# Shaping a minibinder for a Brevundimonas BLUF protein

The target is a BLUF domain-containing protein from Brevundimonas, or possibly one domain of it.

Target sequence: MSIEQLVYVSTSTVPLTTPLHVADIMEVSSRNNSELGITGALTYSGDQFIQILEAQTEALDWLMDRLHHDPRHDDINVLDRMTIRERAFPEWSMLFPTQTPATRTIVAKLVADRRRHAPAYRQALLTMVREFRRSAGGYAPR

Starting binder, 64 residues: QEKFKPTEEQEEAFEDLHNYLHENFGVPYEDYEKALDKIRERGSREAYEPYYFAFLNFAEQQQQ

Modelled complex:
């Protein structure tokens, strides 16, 4: 039994022009992850979400199948999927990281380059995950 | 057992953030009021964070 980490970008089919709409999407994602035993982080840049998910293979396969059939998301691009020895976000069904100018730049680049080959993302993804873990120190644990 | 509600500090922080968004980017008070209503209806800690941090991320993206 192994835990995988999957990172993907998706495009909202509804414009993310108000914070309330973004918040509703984030809340639903967090609740779904909690019910499925998935941990991770979610943020967005423009109309694109970037999400880090950590779970057993079956849970990730089920979720990704649901996403590909969800009319609210389009243009789904998996940036990386790998087996991990330990979760990066074990305390969060979904962390919503505070962005800094540095993480905002990294997220925007990953979103812009979302159709590139997976190894091209690895260093940027590692940096993003590290920075999101660092920002998590301000939130109450579960 | 009482249901979770945001603390006074959490509500003040969210209100301050919304006032900033309203004053600088015209986000209507209706959006803030709806967010608070949804948090209170859910009655859980997990509901506060998605709403607060979505508003915070929105503000951060407007600064670019």
């Amino acid at each position: 039994m192994s835990i995988e980490q999957l990172v993907y970008v998706s495009t909202s089919t509804v414009p993310l022009t108000t914070p309330l709409h973004v918040a509703d999407i984030m809340e639903v994602s967090s609740r779904n992850n909690s019910e499925l035993g998935i941990t991770g982080a979610l943020t967005y840049s423009g109309d694109q979400f970037i999400q880090i998910l950590e779970a057993q293979t079956e849970a990730l396969d089920w979720l990704m199948d649901r996403l590909h059939h969800d009319p609210r998301h389009d243009d789904i691009n998996v940036l990386d999927r790998m087996t991990i020895r330990e979760r990066a976000f074990p305390e969060w069904s979904m962390l919503f990281p505070t962005q800094t100018p540095a993480t905002r730049t990294i997220v925007a680049k990953l979103v812009a380059d979302r159709r590139r080959h997976a190894p091209a993302y690895r260093q940027a993804l590692l940096t993003m995950v590290r920075e999101f873990r660092r920002s998590a120190g301000g939130y109450a644990p579960r | 057992q009482e249901k979770f509600k945001p603390t006074e500090e959490q509500e003040e922080a969210f209100e301050d953030l919304h006032n900033y968004l309203h004053e600088n980017f015209g986000v209507p008070y209706e959006d803030y009021e709806k967010a608070l209503d949804k948090i209170r209806e859910r009655g859980s800690r997990e509901a506060y964070e998605p709403y607060y941090f979505a508003f915070l991320n929105f503000a951060e993206q407007q600064q670019q």

The site spans the target's Leu16 to Arg31, Tyr44, Phe96 to Arg104, and loop residues around Tyr139. All structures and outcomes here are model predictions, and experiments might disagree. Every change is made to the binder.

## Round 1

Is changing arginine 42 to valine, arginine 45 to threonine and phenylalanine 55 to leucine an upgrade?

Prediction: No, a large downgrade, with no reliable pose. Losing Arg42's salt bridge to target Glu27 or Phe55's packing against target Pro19 may contribute.

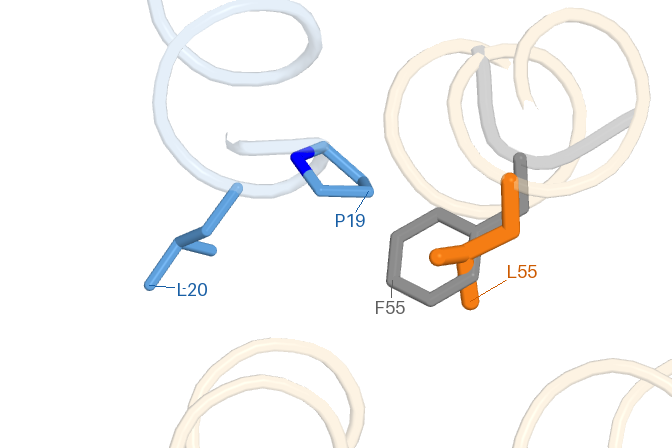
Phenylalanine 55 to leucine near target Pro19 and Leu20, with the old side chain gray, the new orange and target residues blue. Throughout, dashed lines are the polar contacts of just the one model drawn; the text follows the consensus of the predictions, so the two can differ.

## Round 2

Which way does affinity move with arginine 45 to glutamate, alanine 54 to threonine and glutamine 61 to leucine?

Prediction: It stays about level, so the starting design remains the current lead. Thr54 reaches target Phe96, but Leu61 cannot keep glutamine's hydrogen bond to the target's Tyr44 backbone. Gains and losses may cancel.

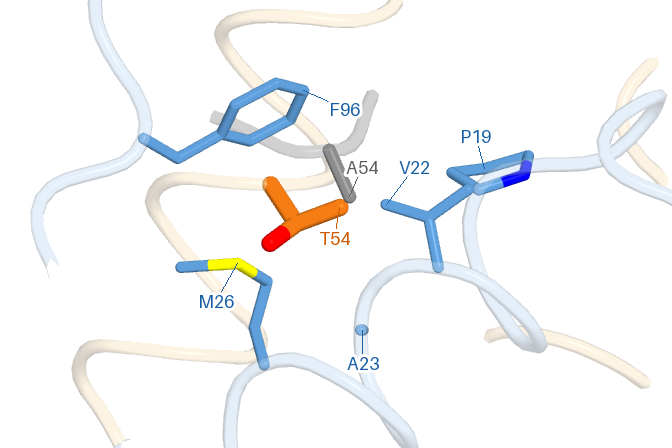
Alanine 54 to threonine near target Val22, Ala23 and Phe96.

## Round 3

True or false: changing proline 50 to alanine and alanine 54 to threonine would outperform the current lead.

Prediction: True, and both changes carry forward. In helix 3, Ala50 keeps target Met26 and Glu27, while Thr54 takes over the contact with target Phe96. Binder Asn57 gains a hydrogen bond to that residue's backbone. Thr54 also appears in the previous tie, so its partner changes probably matter.

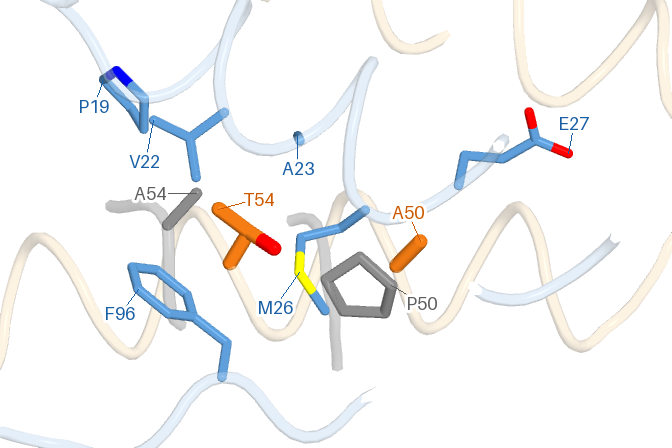
Proline 50 to alanine and alanine 54 to threonine near target Val22, Met26 and Phe96.

## Round 4

Is changing proline 28 to alanine, lysine 38 to arginine and alanine 50 to threonine an upgrade?

Prediction: Yes, and all three carry forward. Lys38 only grazes target Asp24 in the current lead, whereas Arg38 in helix 2 forms a salt bridge with it and lies against target Leu20, a plausible source of the gain. Thr50 keeps alanine's partners, and Ala28 makes no lasting contact.

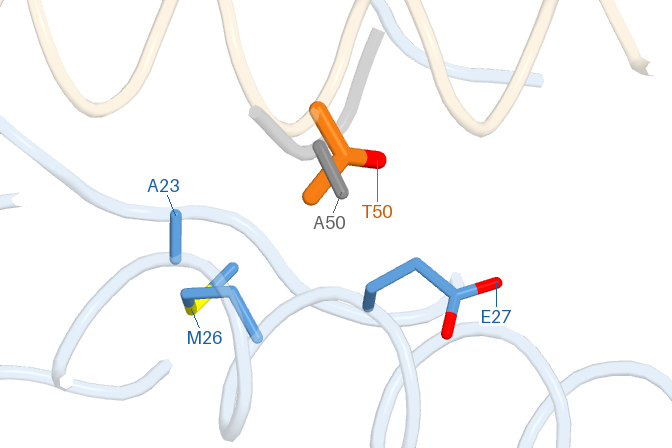
Alanine 50 to threonine near target Ala23, Met26 and Glu27.

## Round 5

Where does affinity go with lysine 34 to arginine, tyrosine 51 to glutamine and phenylalanine 58 to isoleucine?

Prediction: Sharply downward, without a dependable pose. Two helix 3 rings disappear. In the current lead, Tyr51 covers target Ala23, Asp24 and Glu27 and hydrogen-bonds to Asp24, while Phe58 covers target Thr17 through Pro19.

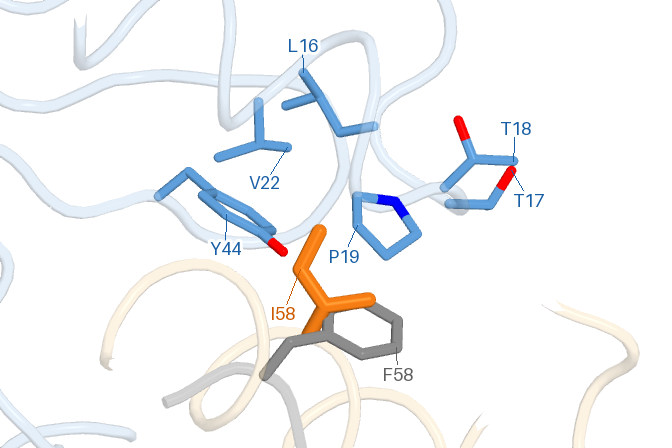
Phenylalanine 58 to isoleucine near target Thr17, Thr18 and Pro19.

## Round 6

True or false: changing alanine 35 to isoleucine, tyrosine 51 to serine and phenylalanine 58 to leucine would beat the current lead.

Prediction: False, it would fall far behind, with its placement uncertain. Serine keeps a hydroxyl but probably lacks tyrosine's reach, and leucine lacks phenylalanine's flat face.

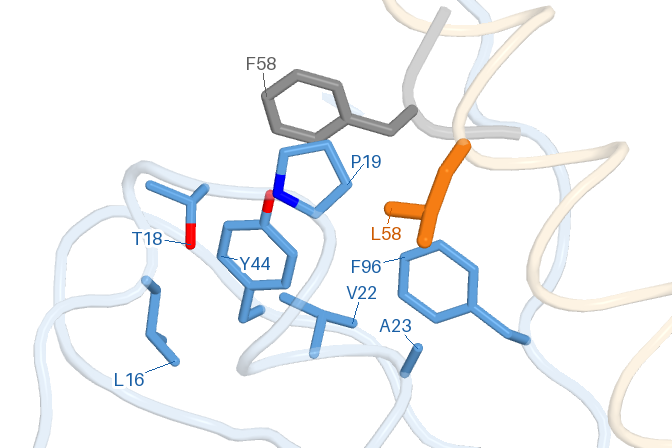
Phenylalanine 58 to leucine near target Thr18, Pro19 and Val22.

## Round 7

Is changing leucine 21 to alanine and aspartate 31 to glutamate an upgrade?

Prediction: No, a downgrade. Glu31 keeps the hydrogen bond to target Thr18 and trades packing against target Leu20 for a bond to its backbone. Ala21 loses only a glancing contact with target Pro19. These contacts do not clearly explain the drop.

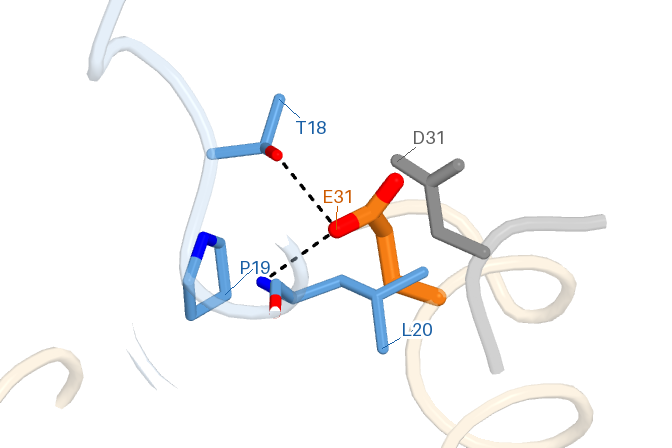
Aspartate 31 to glutamate near target Thr18, Pro19 and Leu20.

## Round 8

Which way does affinity move with tyrosine 51 to leucine, leucine 56 to valine and phenylalanine 58 to serine?

Prediction: Far downward, and no convincing pose emerges. Leu56 has no stable target contact to lose, so the two missing rings are likelier causes.

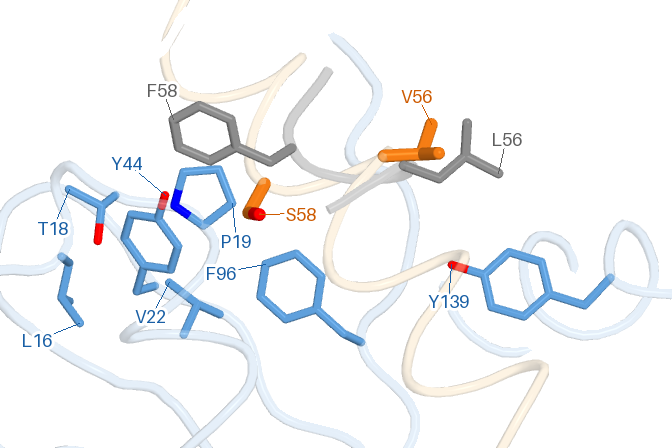
Leucine 56 to valine and phenylalanine 58 to serine, with target Thr18, Pro19 and Tyr139.

## Round 9

True or false: changing phenylalanine 53 to methionine and phenylalanine 58 to methionine would outperform the current lead.

Prediction: False, it would underperform. Met53 still meets target Tyr139, but Met58 leaves target Thr17 and Thr18 for Val22 and Phe96. Binder Asp31 also loses its hydrogen bond to Thr18, suggesting a looser hold on that loop.

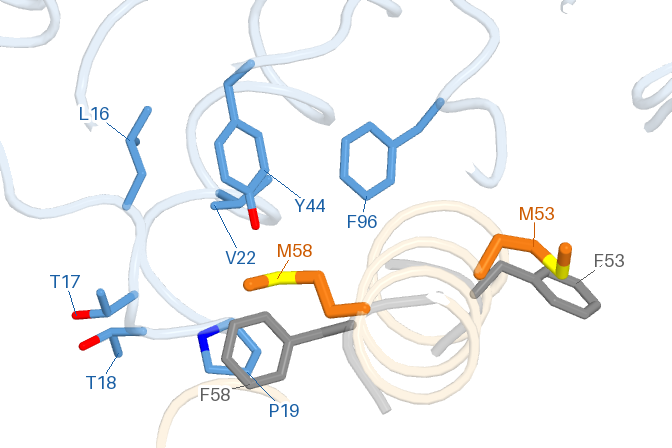
Phenylalanines 53 and 58 to methionine, with target Thr18, Pro19, Val22 and Phe96.

## Round 10

Is changing valine 27 to phenylalanine, threonine 50 to histidine and phenylalanine 55 to methionine an upgrade?

Prediction: No, a steep downgrade, although His50 adds hydrogen bonds to the target backbone. Phe27 keeps valine's contact with target Pro19. Met55 touches only Pro19, where phenylalanine also covers target Leu20 and Ala23, so thinner hydrophobic packing may contribute.

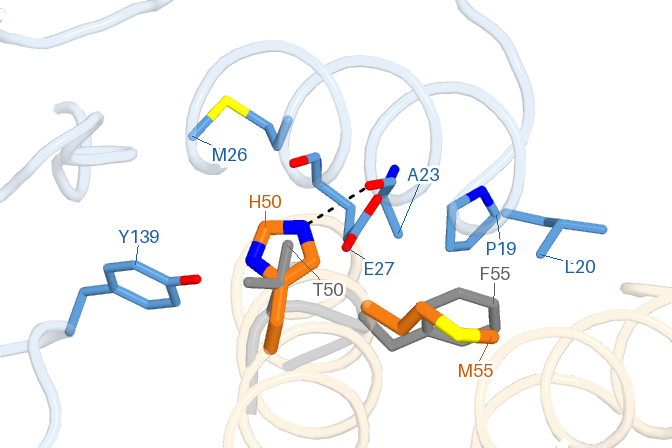
Threonine 50 to histidine and phenylalanine 55 to methionine near target Pro19, Ala23 and Glu27.

## Round 11

Where does affinity go with leucine 21 to aspartate, alanine 35 to leucine and glutamine 61 to glutamate?

Prediction: Steeply downward. Glu61 gains a salt bridge to target Arg104, and Leu35 presses against target Leu20, Ala23 and Asp24. However, binder Val27, Asp31 and Arg38 lose contacts. Leu35 may crowd its neighbors, and Asp21 puts a charge against nonpolar target Pro19.

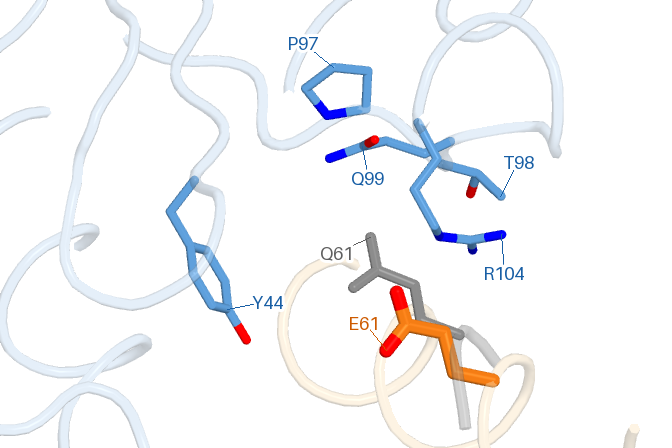
Glutamine 61 to glutamate near target Tyr44, Gln99 and Arg104.

## Round 12

True or false: changing aspartate 31 to asparagine, alanine 47 to glycine and phenylalanine 55 to threonine would beat the current lead.

Prediction: False, it would trail badly, with no trustworthy pose. Threonine is probably too small to span Phe55's patch on the target, and glycine may loosen helix 3.

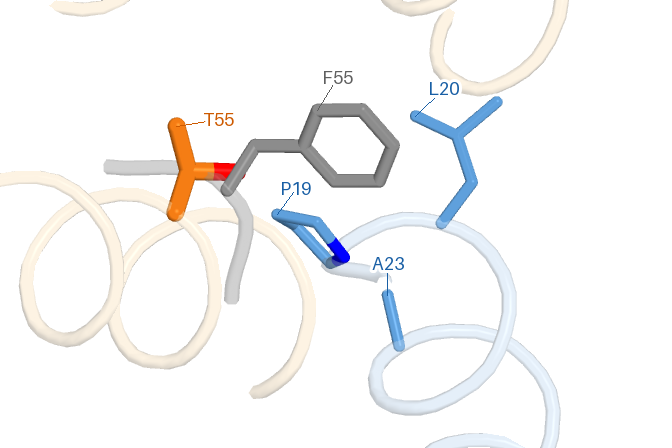
Phenylalanine 55 to threonine near target Pro19, Leu20 and Ala23.

## Round 13

Is changing lysine 34 to phenylalanine, arginine 42 to aspartate and glutamate 60 to tyrosine an upgrade?

Prediction: No, a major downgrade, and the pose is unresolved. Asp42 would face target Glu27 with a like charge, while Phe34 replaces a flexible chain against target Leu20 with a bulky ring. Either could hurt.

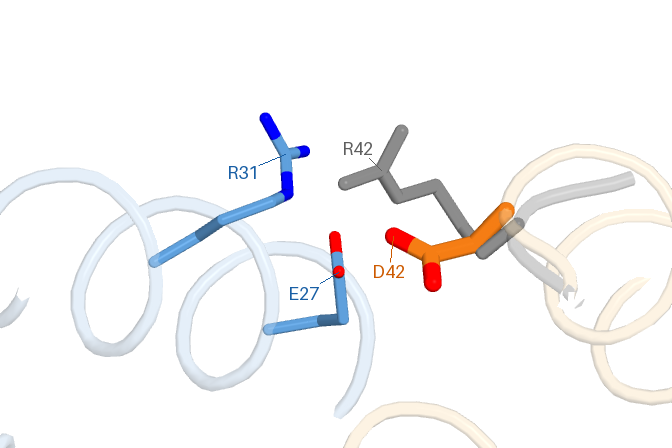
Arginine 42 to aspartate, overlaid on the earlier pose, near target Glu27 and Arg31.

## Round 14

Which way does affinity move with arginine 42 to leucine, asparagine 57 to glutamate and glutamine 61 to methionine?

Prediction: Upward, and all three carry forward. Leu42 still rests against target Glu27, giving up the salt bridge but removing a positive charge near target Arg31. Glu57 loses asparagine's bonds to the target backbone, keeps one to target Thr98 and adds one to Tyr139. Met61 packs against target Tyr44 and Phe96, and its backbone hydrogen-bonds to Arg104. No single change can take the credit.

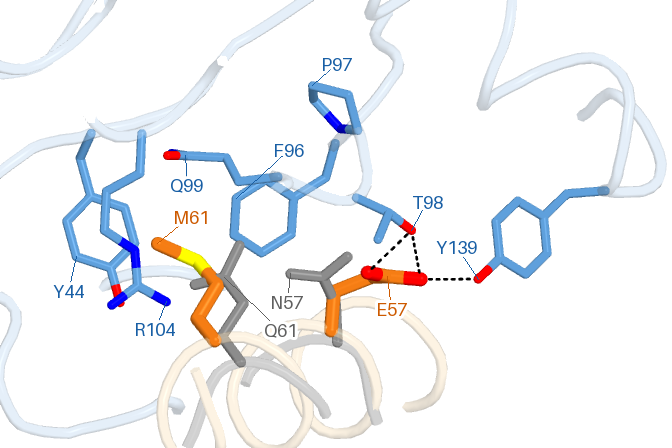
Asparagine 57 to glutamate and glutamine 61 to methionine near target Tyr44, Phe96, Thr98 and Tyr139.

## Round 15

True or false: changing glutamate 46 to glycine, tyrosine 51 to phenylalanine and threonine 54 to asparagine would outperform the current lead.

Prediction: False, it would do far worse and sit differently. Phe51, lacking the hydroxyl that bonds to target Asp24, moves to target Pro19. Asn54 leaves target Val22, Ala23 and Phe96 for Tyr44. A ring alone may not suffice at 51, though the other changes cloud that inference.

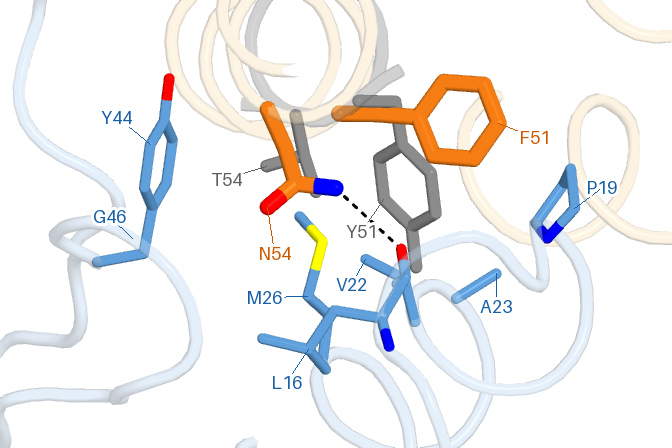
Tyrosine 51 to phenylalanine and threonine 54 to asparagine near target Pro19 and Tyr44, with the old binder overlaid on the new pose.

## Round 16

Is changing valine 27 to lysine and tyrosine 51 to valine an upgrade?

Prediction: No, a severe downgrade, with no credible pose. Lys27 brings charge to the loop position facing target Pro19, and Val51 lacks both tyrosine's ring and its hydroxyl.

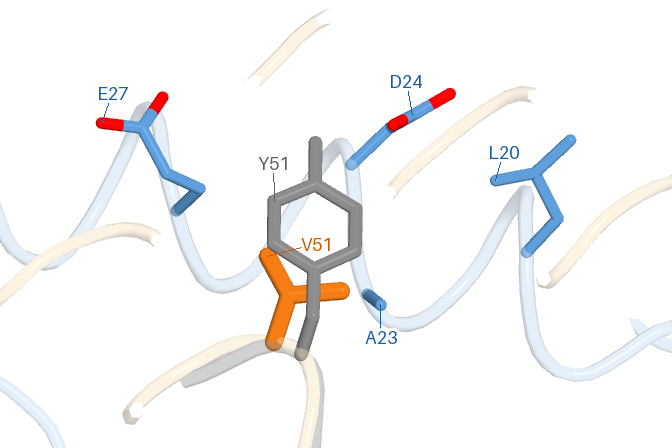
Tyrosine 51 to valine, overlaid on the earlier pose, near target Ala23, Asp24 and Glu27.

## What does this target want from a binder?

The best design comes from round 14, with a confidently modelled interface and far better predicted binding than the start.

Final sequence: QEKFKPTEEQEEAFEDLHNYLHENFGVAYEDYEKALDRIRELGSREAYETYYFTFLEFAEMQQQ

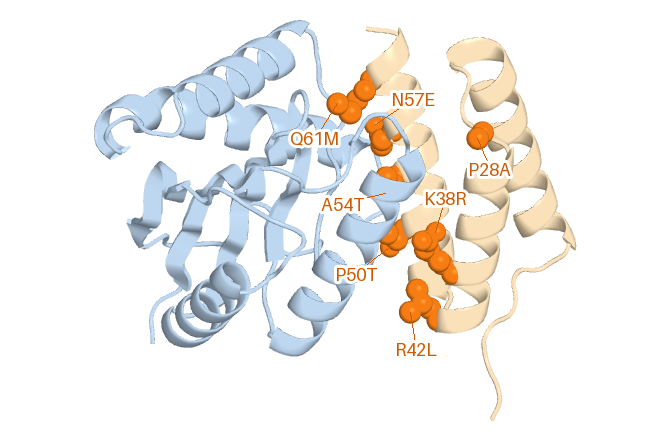
The final complex, with the target pale blue, the binder pale orange and changed side chains as orange spheres.

The predictions favor an aromatic core on binder helix 3: Tyr51 bonding to target Asp24, with Phe55 and Phe58 around target Pro19. Every variant replacing one of these fares worse, though always alongside other changes.

Around that core, they favor compact threonines at binder positions 50 and 54, Glu57 bonding to target Thr98 and Tyr139, and nonpolar Met61 against target Tyr44 and Phe96. On helix 2, they favor Asp31 bonding to target Thr18, Arg38 pairing with target Asp24, and neutral Leu42 against target Glu27.

They argue, less firmly, against charge at binder positions 21 and 27, bulk at 35 and an acid at 42. New hydrogen bonds or salt bridges do not appear to compensate for disturbing the contacts around target Thr18 to Asp24.